Researcher: The target is Protein required for attachment to host cells, from Winogradskyella.

Target sequence: MKNIGIWIDKEKAHILSVTAESVDMITIKSQEDESTFQMMGRPGGATEIIKDRKVLERQKQKTKQFFNDVISNIGEEIKGLIILGPSQMIQQFAKVIKQDYKNLDKKVREVVKSQKMTDNQLKAFVKEFYMPKQ

Starting nanobody, numbered sequentially along its chain: QLQLVESGGGLVQPGGSLRLSCEASGFTFRRYAMAWYRQAPGKQRELVAFIILSVLIEYADSVKGRFTISRDNAKNTVYLQMNSLRPEDTAIYYCAKSSMSTVYPTEIYWGKGTPVTVSS

Predicted structure:
């Protein structure tokens, strides 16, 4: 059984697998649509509201697909999982796990807010978190 | 029983330095977030710095570059090194223990505090 750490933000996820001797990291990039910032609202109307909702729903689906892709890459037989990242992203990710991945949710040990960590800081954090009990 | 015992406070001149210590017992120290808070007379208690494990460290903007939080898990102790002290740093400084989780926060456990006075 493996111990897992996940950093997740809007651009990427790092999946860290902890063994007795090492921390291995893979990275999955998000494929976000950058065009939504340029959507200027039309003067009021049901059509304008419907268009805005379609853009938001497509972004929501892309985010959910990204989360599902990340989870599919953590493998099976997980002993523990910690989640790190910006507050909004980690809350959304934890919610998807609680709703759609109930067996994985039982393995979630901590959900830790952080705005930014270097790769070395992240590896060090996950390694220290899973250090054997003394 | 759970205890947090602060020490190292005192009277210091502006520009001076102090090192606060907080010795913890009654829980598995390395598994908790540790923090320093402060409360000036007539003001609300505010976060100064926190440390999660040995790696994740954050500071209040008012102390960045002047204060350093650290921990020694072998001694069950968290430290606050305070440099370039200013009169507005005058407060009672409290050690605090909390969970790491931002989704399921637990209650904060407070030490009794150690006073710091910065004046001429």
């Amino acid at each position: 059984m493996k111990n897992i750490g996940i950093w997740i933000d809007k651009e990427k996820a790092h999946i860290l697998s902890v063994t007795a001797e090492s921390v291995d990291m893979i990275t999955i990039k998000s494929q976000e649509d950058e065009s939504t910032f340029q959507m200027m609202g039309r003067p009021g109307g049901a059509t304008e509201i419907i268009k805005d909702r379609k853009v938001l729903e497509r972004q929501k689906q892309k985010t959910k697909q990204f989360f599902n892709d990340v989870i599919s890459n953590i493998g099976e037989e997980i002993k523990g999982l910690i989640i790190l990242g910006p507050s909004q992203m980690i809350q959304q990710f934890a919610k998807v796990i609680k709703q759609d991945y109930k067996n994985l949710d039982k393995k979630v040990r901590e959900v830790v807010k952080s705005q930014k960590m270097t790769d070395n800081q992240l590896k060090a954090f996950v390694k220290e978190f899973y250090m054997p009990k003394q | 029983q759970l205890q947090l015992v602060e020490s190292g406070g005192g009277l210091v001149q502006p520009g001076g330095s102090l090192r606060l210590s907080c010795e913890a017992s009654g829980f598995t120290f390395r598994r908790y977030a540790m923090a320093w808070y402060r409360q000036a007379p007539g003001k609300q208690r505010e976060l100064v710095a926190f440390i999660i494990l040995s790696v994740l460290i954050e500071y209040a903007d008012s102390v960045k570059g002047r204060f350093t939080i650290s921990r020694d898990n072998a001694k069950n102790t968290v430290y606050l090194q305070m440099n370039s002290l200013r009169p507005e740093d005058t407060a009672i400084y409290y050690c605090a223990k909390s969970s790491m989780s931002t989704v399921y926060p637990t209650e904060i456990y407070w030490g009794k505090g150690t006073p710091v006075t910065v004046s001429s």

Modeller: All structures and outcomes here are computed predictions, with nothing measured in a laboratory.

Researcher: What happens with Leu53Asn and Leu56Asn, both in the binder's CDR2?

Modeller: This candidate is predicted to bind far worse, so the starting design remains the reference. Binder Leu53 rests against target Phe125, Glu128 and Phe129, and Leu56 against target Ser114 and Phe125. With two asparagines, no reliable binding arrangement emerges. Polar amides probably suit this aromatic patch poorly, though the two effects cannot be separated.

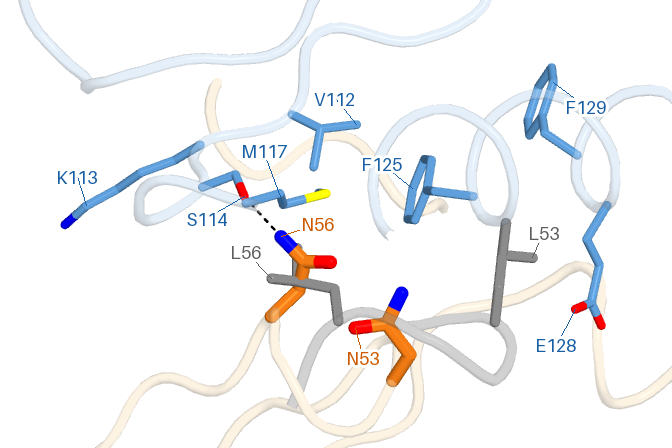
Leu53Asn and Leu56Asn near target Phe125, Glu128 and Phe129, with old side chains gray, new ones orange and target residues blue. Only one of the repeated predictions is pictured each time, with dashes for its possible hydrogen bonds; the text follows the consensus of the predictions, so the two can differ.

Researcher: How about Met100Leu with Thr102Ser, in CDR3?

Modeller: The pair is expected to reduce affinity sharply, and the reference stays. Binder Met100 lies against target Glu110 and Phe129, and Thr102 against target Lys113, but the candidate cannot be placed with confidence. Leucine's shorter, branched shape or the loss of threonine's methyl group could be responsible.

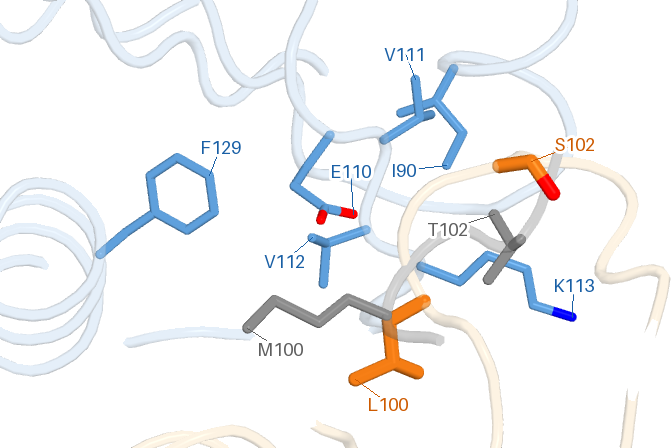
Met100Leu and Thr102Ser beside target Glu110, Lys113 and Phe129.

Researcher: What does Leu56Tyr do in CDR2?

Modeller: It is predicted to be beneficial, and this candidate becomes the reference. Tyrosine keeps leucine's contacts with target Ser114 and Phe125, reaches Met117 and forms a hydrogen bond to the backbone of Gln115. A ring tipped with a hydroxyl seems to suit a site offering both nonpolar surface and exposed backbone. That apparently outweighs two losses: binder Arg30's hydrogen bond to the target Glu128 backbone, and binder Val55's contact with target Gln121.

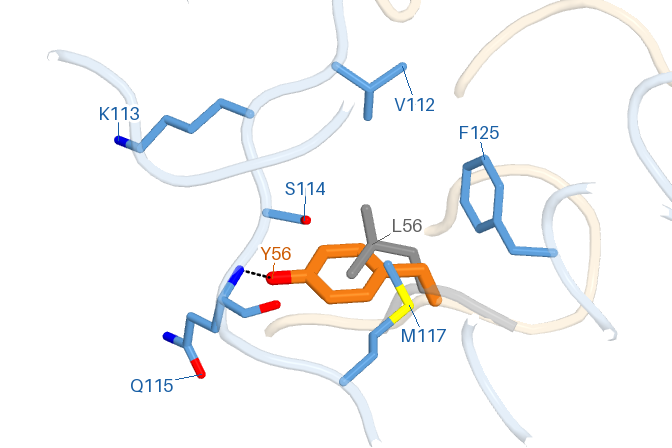
Leu56Tyr among target Ser114, Gln115, Met117 and Phe125.

Researcher: And Ser101Asn together with Thr102Tyr, in CDR3?

Modeller: Together they are expected to enhance affinity, and both enter the reference. Binder position 101 trades a backbone hydrogen bond to target Glu110 for packing against Glu110 and Val111. Binder Tyr102 retains threonine's contact with target Lys113 and its backbone-to-backbone hydrogen bond with Val111, while extending to the target's helical Ser87, Ile90 and Gln91. Binder Arg31 also gains a hydrogen bond to the target Phe129 backbone. The ring's reach is a plausible cause, but this candidate isolates neither substitution.

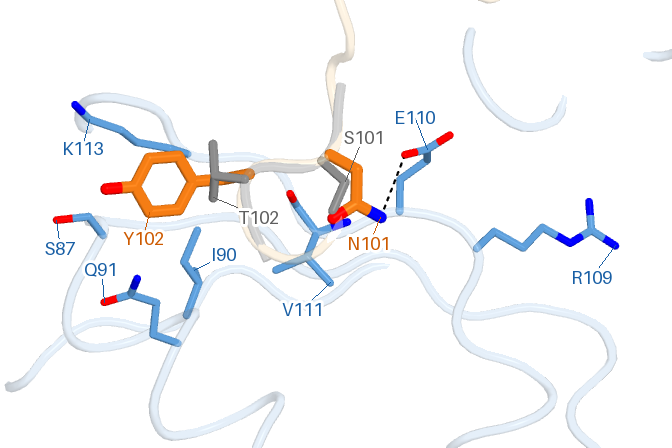
Ser101Asn and Thr102Tyr with target Ser87, Ile90, Gln91, Glu110 and Val111.

Researcher: What comes of Met100Ile and Asn101Ser in the same loop?

Modeller: The candidate is predicted to bind worse and is set aside. Isoleucine touches the same target residues as methionine does in the reference: Glu110, Val112 and Phe129. Serine, however, only grazes target Glu110 and Val111, where asparagine packs. Binder Val103 also loses target Gln91, and binder Arg31 parts from the similarly charged target Lys133. Looser packing along the target strand may explain the result, with either substitution contributing.

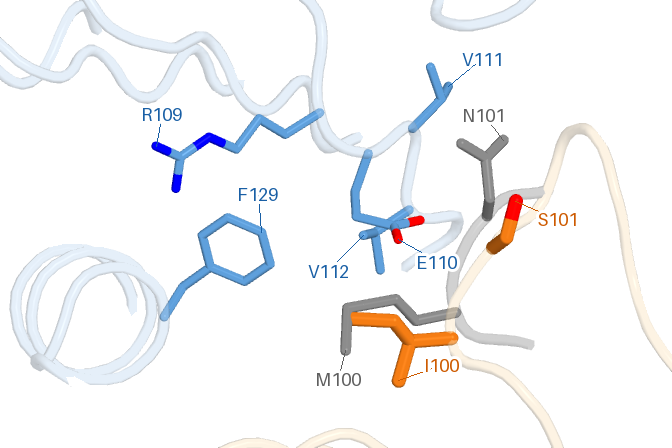
Met100Ile and Asn101Ser near target Glu110, Val111, Val112 and Phe129.

Researcher: How does CDR3 respond to Met100Leu with Tyr102Ser?

Modeller: That combination is predicted to be strongly deleterious, so it is not kept. Leucine merely brushes target Glu110, Val111 and Val112, and misses Phe129, which methionine reaches. Serine loses tyrosine's contacts with target Ser87, Ile90 and Gln91 and the backbone bond to Val111, leaving only faint contact with Val111 and Lys113. Both positions lose packing, so neither alone can be blamed.

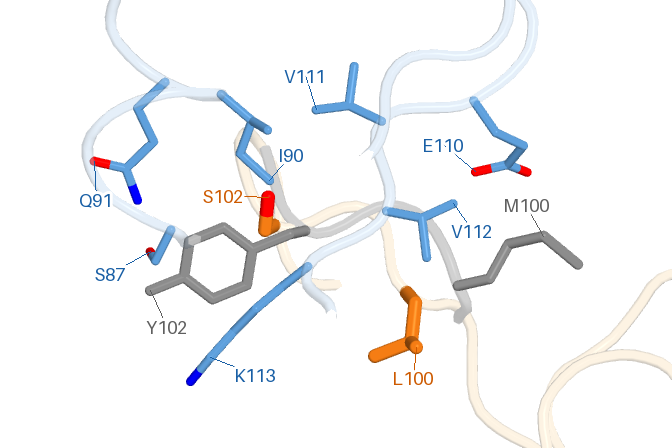
Met100Leu and Tyr102Ser with target Ile90, Gln91, Glu110, Val111 and Lys113.

Researcher: What about Val103Ile, also in CDR3?

Modeller: This candidate is predicted to bind better and takes over as the reference. Isoleucine sits against target Gln91 and Val111, just as valine does, and its extra carbon may fill the space more snugly. Binder Arg31 also loses contact with target Lys133, which could ease repulsion between positive charges, although the same separation occurs in the unfavorable Met100Ile and Asn101Ser candidate.

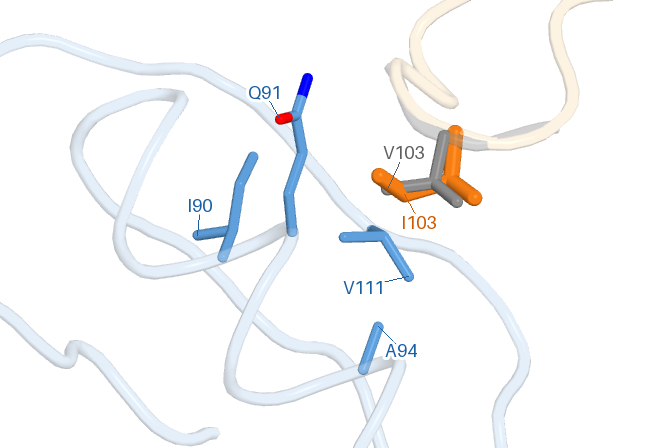
Val103Ile beside target Ile90, Gln91, Ala94 and Val111.

Researcher: What is the effect of Ala33Arg in CDR1?

Modeller: It is expected to enhance affinity, and Arg33 joins the reference. Neither alanine nor arginine touches the target consistently, and elsewhere binder Arg30 loses a hydrogen bond to the backbone of target Pro132. The contacts do not explain this gain.

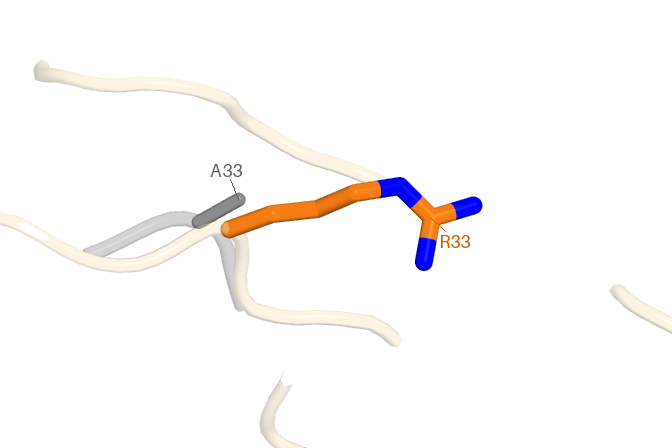
Ala33Arg, with no target residue near enough to be drawn.

Researcher: How does Ser54Lys in CDR2 fare?

Modeller: It is predicted to be neutral, so the reference keeps serine. Binder Ser54 hydrogen-bonds to target Glu128 through both its backbone and its side chain. Lysine preserves the backbone bond and replaces the other with packing. Despite the opposite charges, no salt bridge appears, and the exchange seems roughly even.

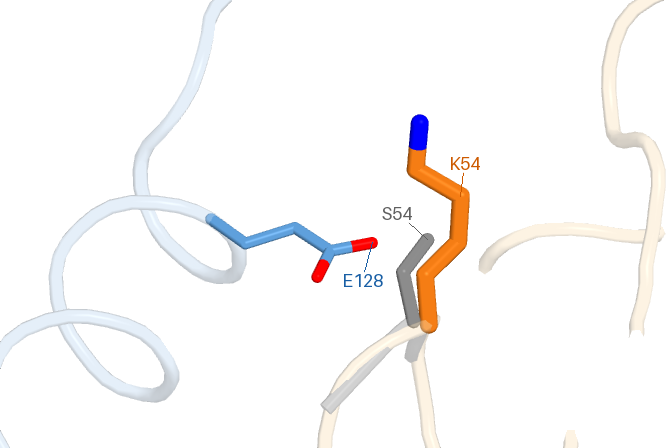
Ser54Lys next to target Glu128.

Researcher: And Tyr56Ala, in that same loop?

Modeller: Alanine here is expected to reduce affinity, so tyrosine stays. The methyl group still touches target Phe125, but the contacts with Ser114 and Met117 disappear, as does the hydrogen bond to the Gln115 backbone. Binder Val55 regains target Gln121, apparently too little to compensate. Tyrosine's advantage over both leucine and alanine suggests that its reach and hydroxyl are useful.

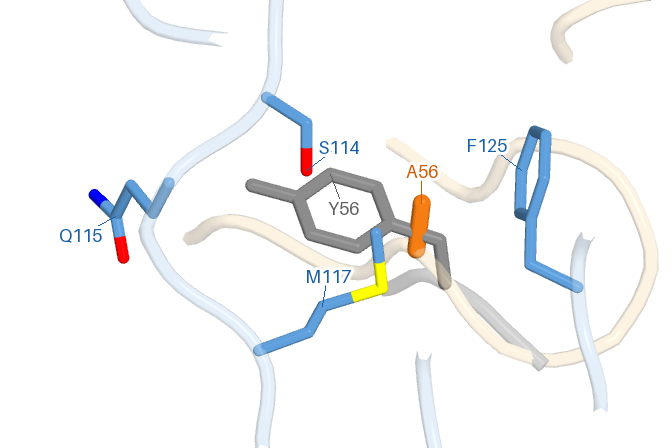
Tyr56Ala with target Ser114, Gln115, Met117 and Phe125.

Researcher: What follows from Arg31Ile in CDR1?

Modeller: The candidate is predicted to bind about as well as the reference, which is unchanged. Arginine's hydrogen bond to the backbone of target Phe129 gives way to isoleucine packing against target Lys133. Either that bond contributes little or the new contact offsets its loss.

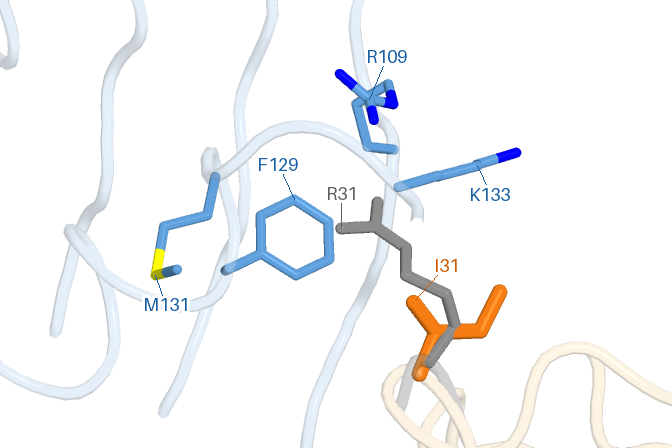
Arg31Ile near target Arg109, Phe129, Met131 and Lys133.

Researcher: What does Tyr102Ile do in CDR3?

Modeller: It is predicted to be strongly deleterious and is dropped. The binder shifts on the target. Isoleucine lacks tyrosine's contacts with target Ser87, Ile90 and Gln91, lies against Ser114 instead, and pairs its backbone with Lys113 in place of Val111.

The disturbance extends to CDR2, where binder Tyr56 loses target Ser114 and its bond to Gln115, and binder Glu58 also loses target Gln115. New contacts form from binder Arg30, Met100 and Asn101 to target Phe129, Phe125 and Lys113, respectively, without rescuing the candidate. Tyrosine at 102 probably helps hold the loop in register along the target strand.

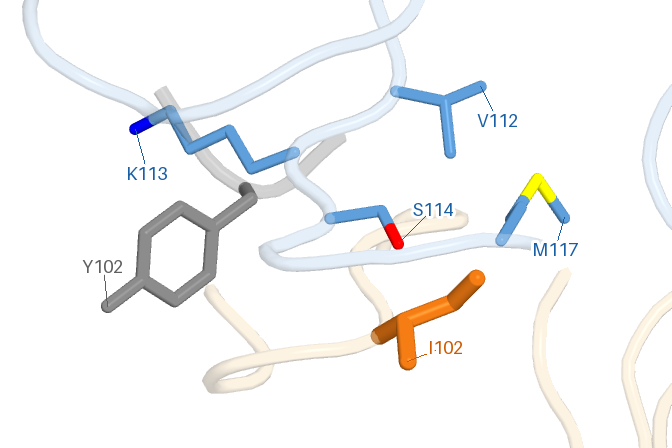
Tyr102Ile near target Val112, Lys113 and Ser114, with the old binder laid onto the new pose.

Researcher: How about Ser99Gly, in CDR3 as well?

Modeller: This is expected to leave affinity about the same, and the reference stands. Serine only skims target Glu110, and glycine makes no lasting contact, so there seems little to lose. Binder Arg30 gains a hydrogen bond to the target Pro132 backbone, and binder Asn101 gains packing against target Val111, with no clear net benefit.

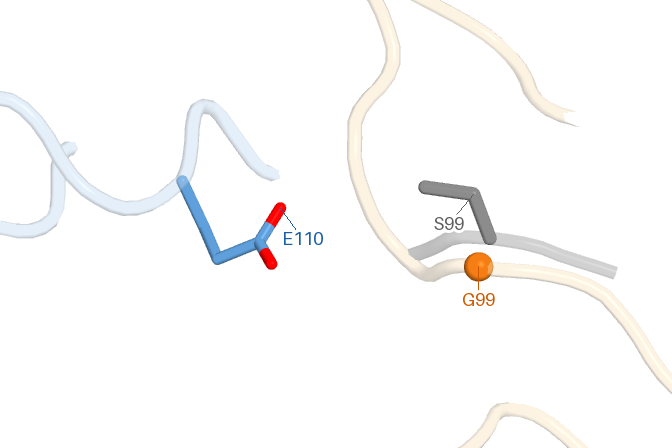
Ser99Gly beside target Glu110.

Researcher: What happens with Asn101Tyr, two residues along?

Modeller: The candidate is predicted to bind much worse, so asparagine is retained. In the reference, binder Asn101 both packs against target Glu110 and hydrogen-bonds to it. With tyrosine, there is no dependable placement from which to read new contacts. The ring may simply be too bulky for a position so close to the target strand.

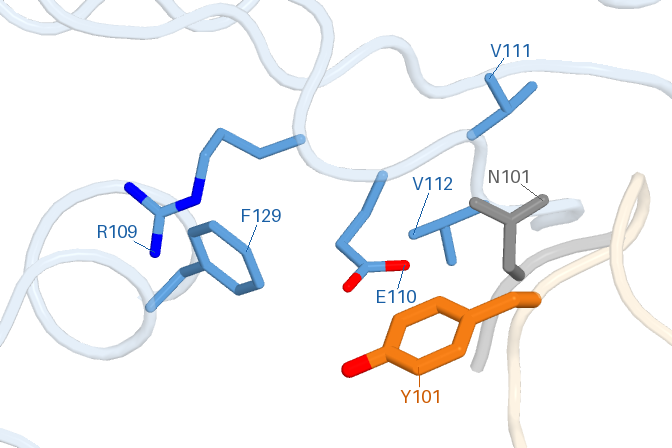
Asn101Tyr with target Arg109, Glu110, Val111 and Val112.

Researcher: And Thr28Trp in CDR1 combined with Leu53Arg in CDR2?

Modeller: These are expected to reduce affinity greatly, and neither is carried forward. Binder Thr28 has no stable target contact, whereas Leu53 covers target Phe125, Glu128 and Phe129. The candidate's position on the target is uncertain. Putting a charge against two phenylalanines is a likely cost, even with a glutamate nearby, but an effect of the tryptophan cannot be excluded.

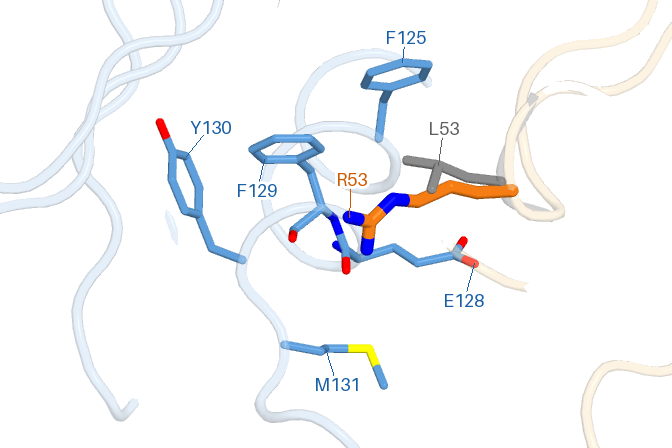
Leu53Arg near target Phe125, Glu128 and Phe129, with the candidate laid onto the earlier design's pose.

Researcher: What is the outcome of Tyr102Thr in CDR3?

Modeller: Restoring the starting residue is predicted to be deleterious, so the reference holds. Threonine keeps the backbone bond with target Val111 and the contact with Lys113, but gives up Ser87, Ile90 and Gln91. A new hydrogen bond from binder Tyr104 to target Lys98 does not make up the difference. This isolates a benefit of Tyr102, probably its packing against the helix. Threonine may cost less than isoleucine because the backbone pairing survives.

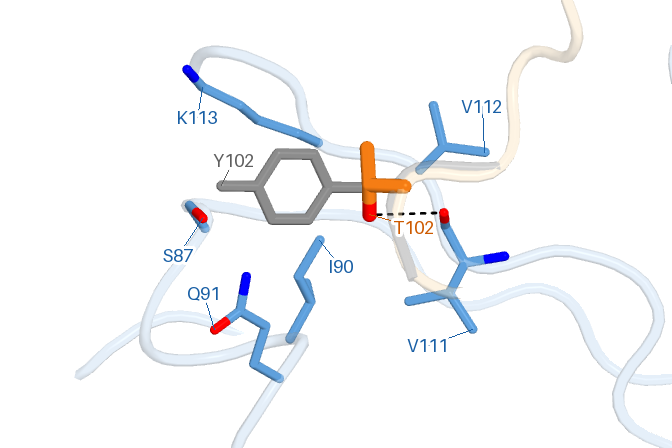
Tyr102Thr among target Ser87, Ile90, Gln91, Val111 and Lys113.

Researcher: How does Val55Ile in CDR2 compare?

Modeller: It is predicted to be neutral, and valine remains. Both side chains meet target Ala124 and Phe125. Isoleucine adds target Gln121, and binder Tyr56 gains packing against target Gln115. Valine appears to supply the useful nonpolar contact already.

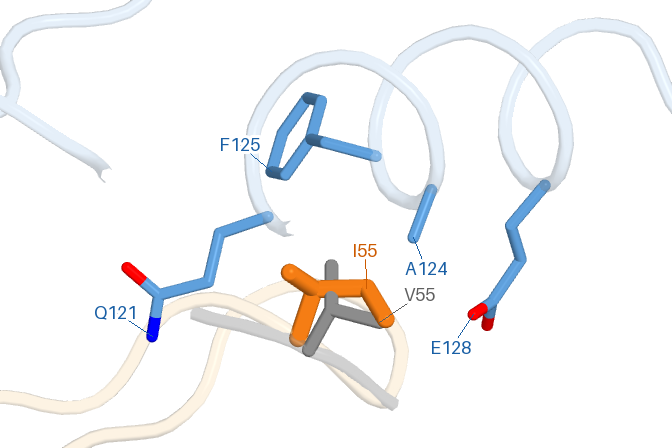
Val55Ile beside target Gln121, Ala124 and Phe125.

Researcher: What about Val55Pro in CDR2 with Asn101Ser in CDR3?

Modeller: This candidate is predicted to bind far worse and is not adopted. In the reference, binder Val55 contacts target Ala124 and Phe125, and binder Asn101 hydrogen-bonds to target Glu110. After the substitutions, no convincing complex emerges. Proline could distort the CDR2 backbone, and serine could be too short to replace asparagine, but their shares are unresolved.

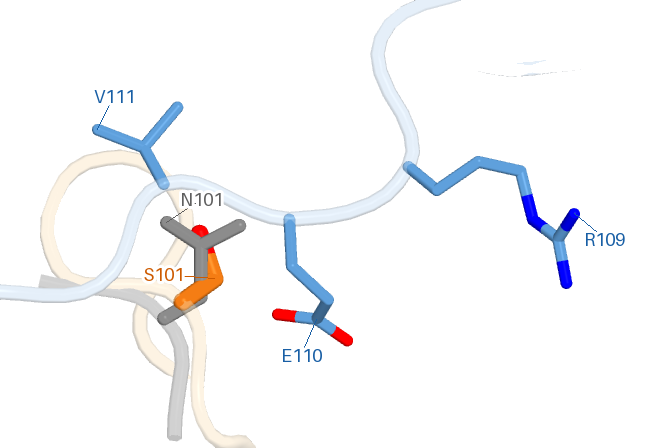
Asn101Ser near target Arg109, Glu110 and Val111.

Researcher: Which design is best overall?

Modeller: The reference carrying Ala33Arg, Leu56Tyr, Ser101Asn, Thr102Tyr and Val103Ile, which is predicted to bind far better than the starting design and has a confidently modelled interface.

Final sequence: QLQLVESGGGLVQPGGSLRLSCEASGFTFRRYRMAWYRQAPGKQRELVAFIILSVYIEYADSVKGRFTISRDNAKNTVYLQMNSLRPEDTAIYYCAKSSMNYIYPTEIYWGKGTPVTVSS

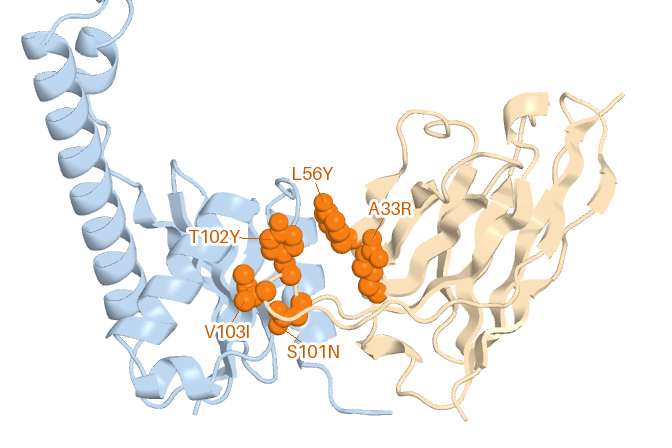
The whole final complex, with the target pale blue, the binder pale orange and side chains that differ from the start as orange spheres.

Researcher: What does this target want from a binder?

Modeller: The predictions favor two packed regions, each with a tyrosine. In CDR3, binder Tyr102 reaches the target helix at Ser87, Ile90 and Gln91 while its backbone pairs with target Val111. Beside it, they favor isoleucine over valine at 103, and compact, polar asparagine over tyrosine at 101, facing target Glu110. Flexible, nonpolar Met100 seems worth keeping in the binder, although its replacements all come paired with other substitutions.

In CDR2, they favor nonpolar side chains at binder positions 52, 53 and 55 around target Phe125, with Tyr56 extending to target Met117 and the Gln115 backbone. The case for binder Ile52 rests on its contact alone. In CDR1, Arg33 is favored for unexplained reasons, while binder positions 31, 54, 55 and 99 each tolerate a substitution without gain.

The predictions argue against smaller replacements for either tyrosine and against a bulky ring at binder position 101. Less certainly, since the evidence comes from paired substitutions, they also disfavor polar or charged side chains at 53 and proline at 55.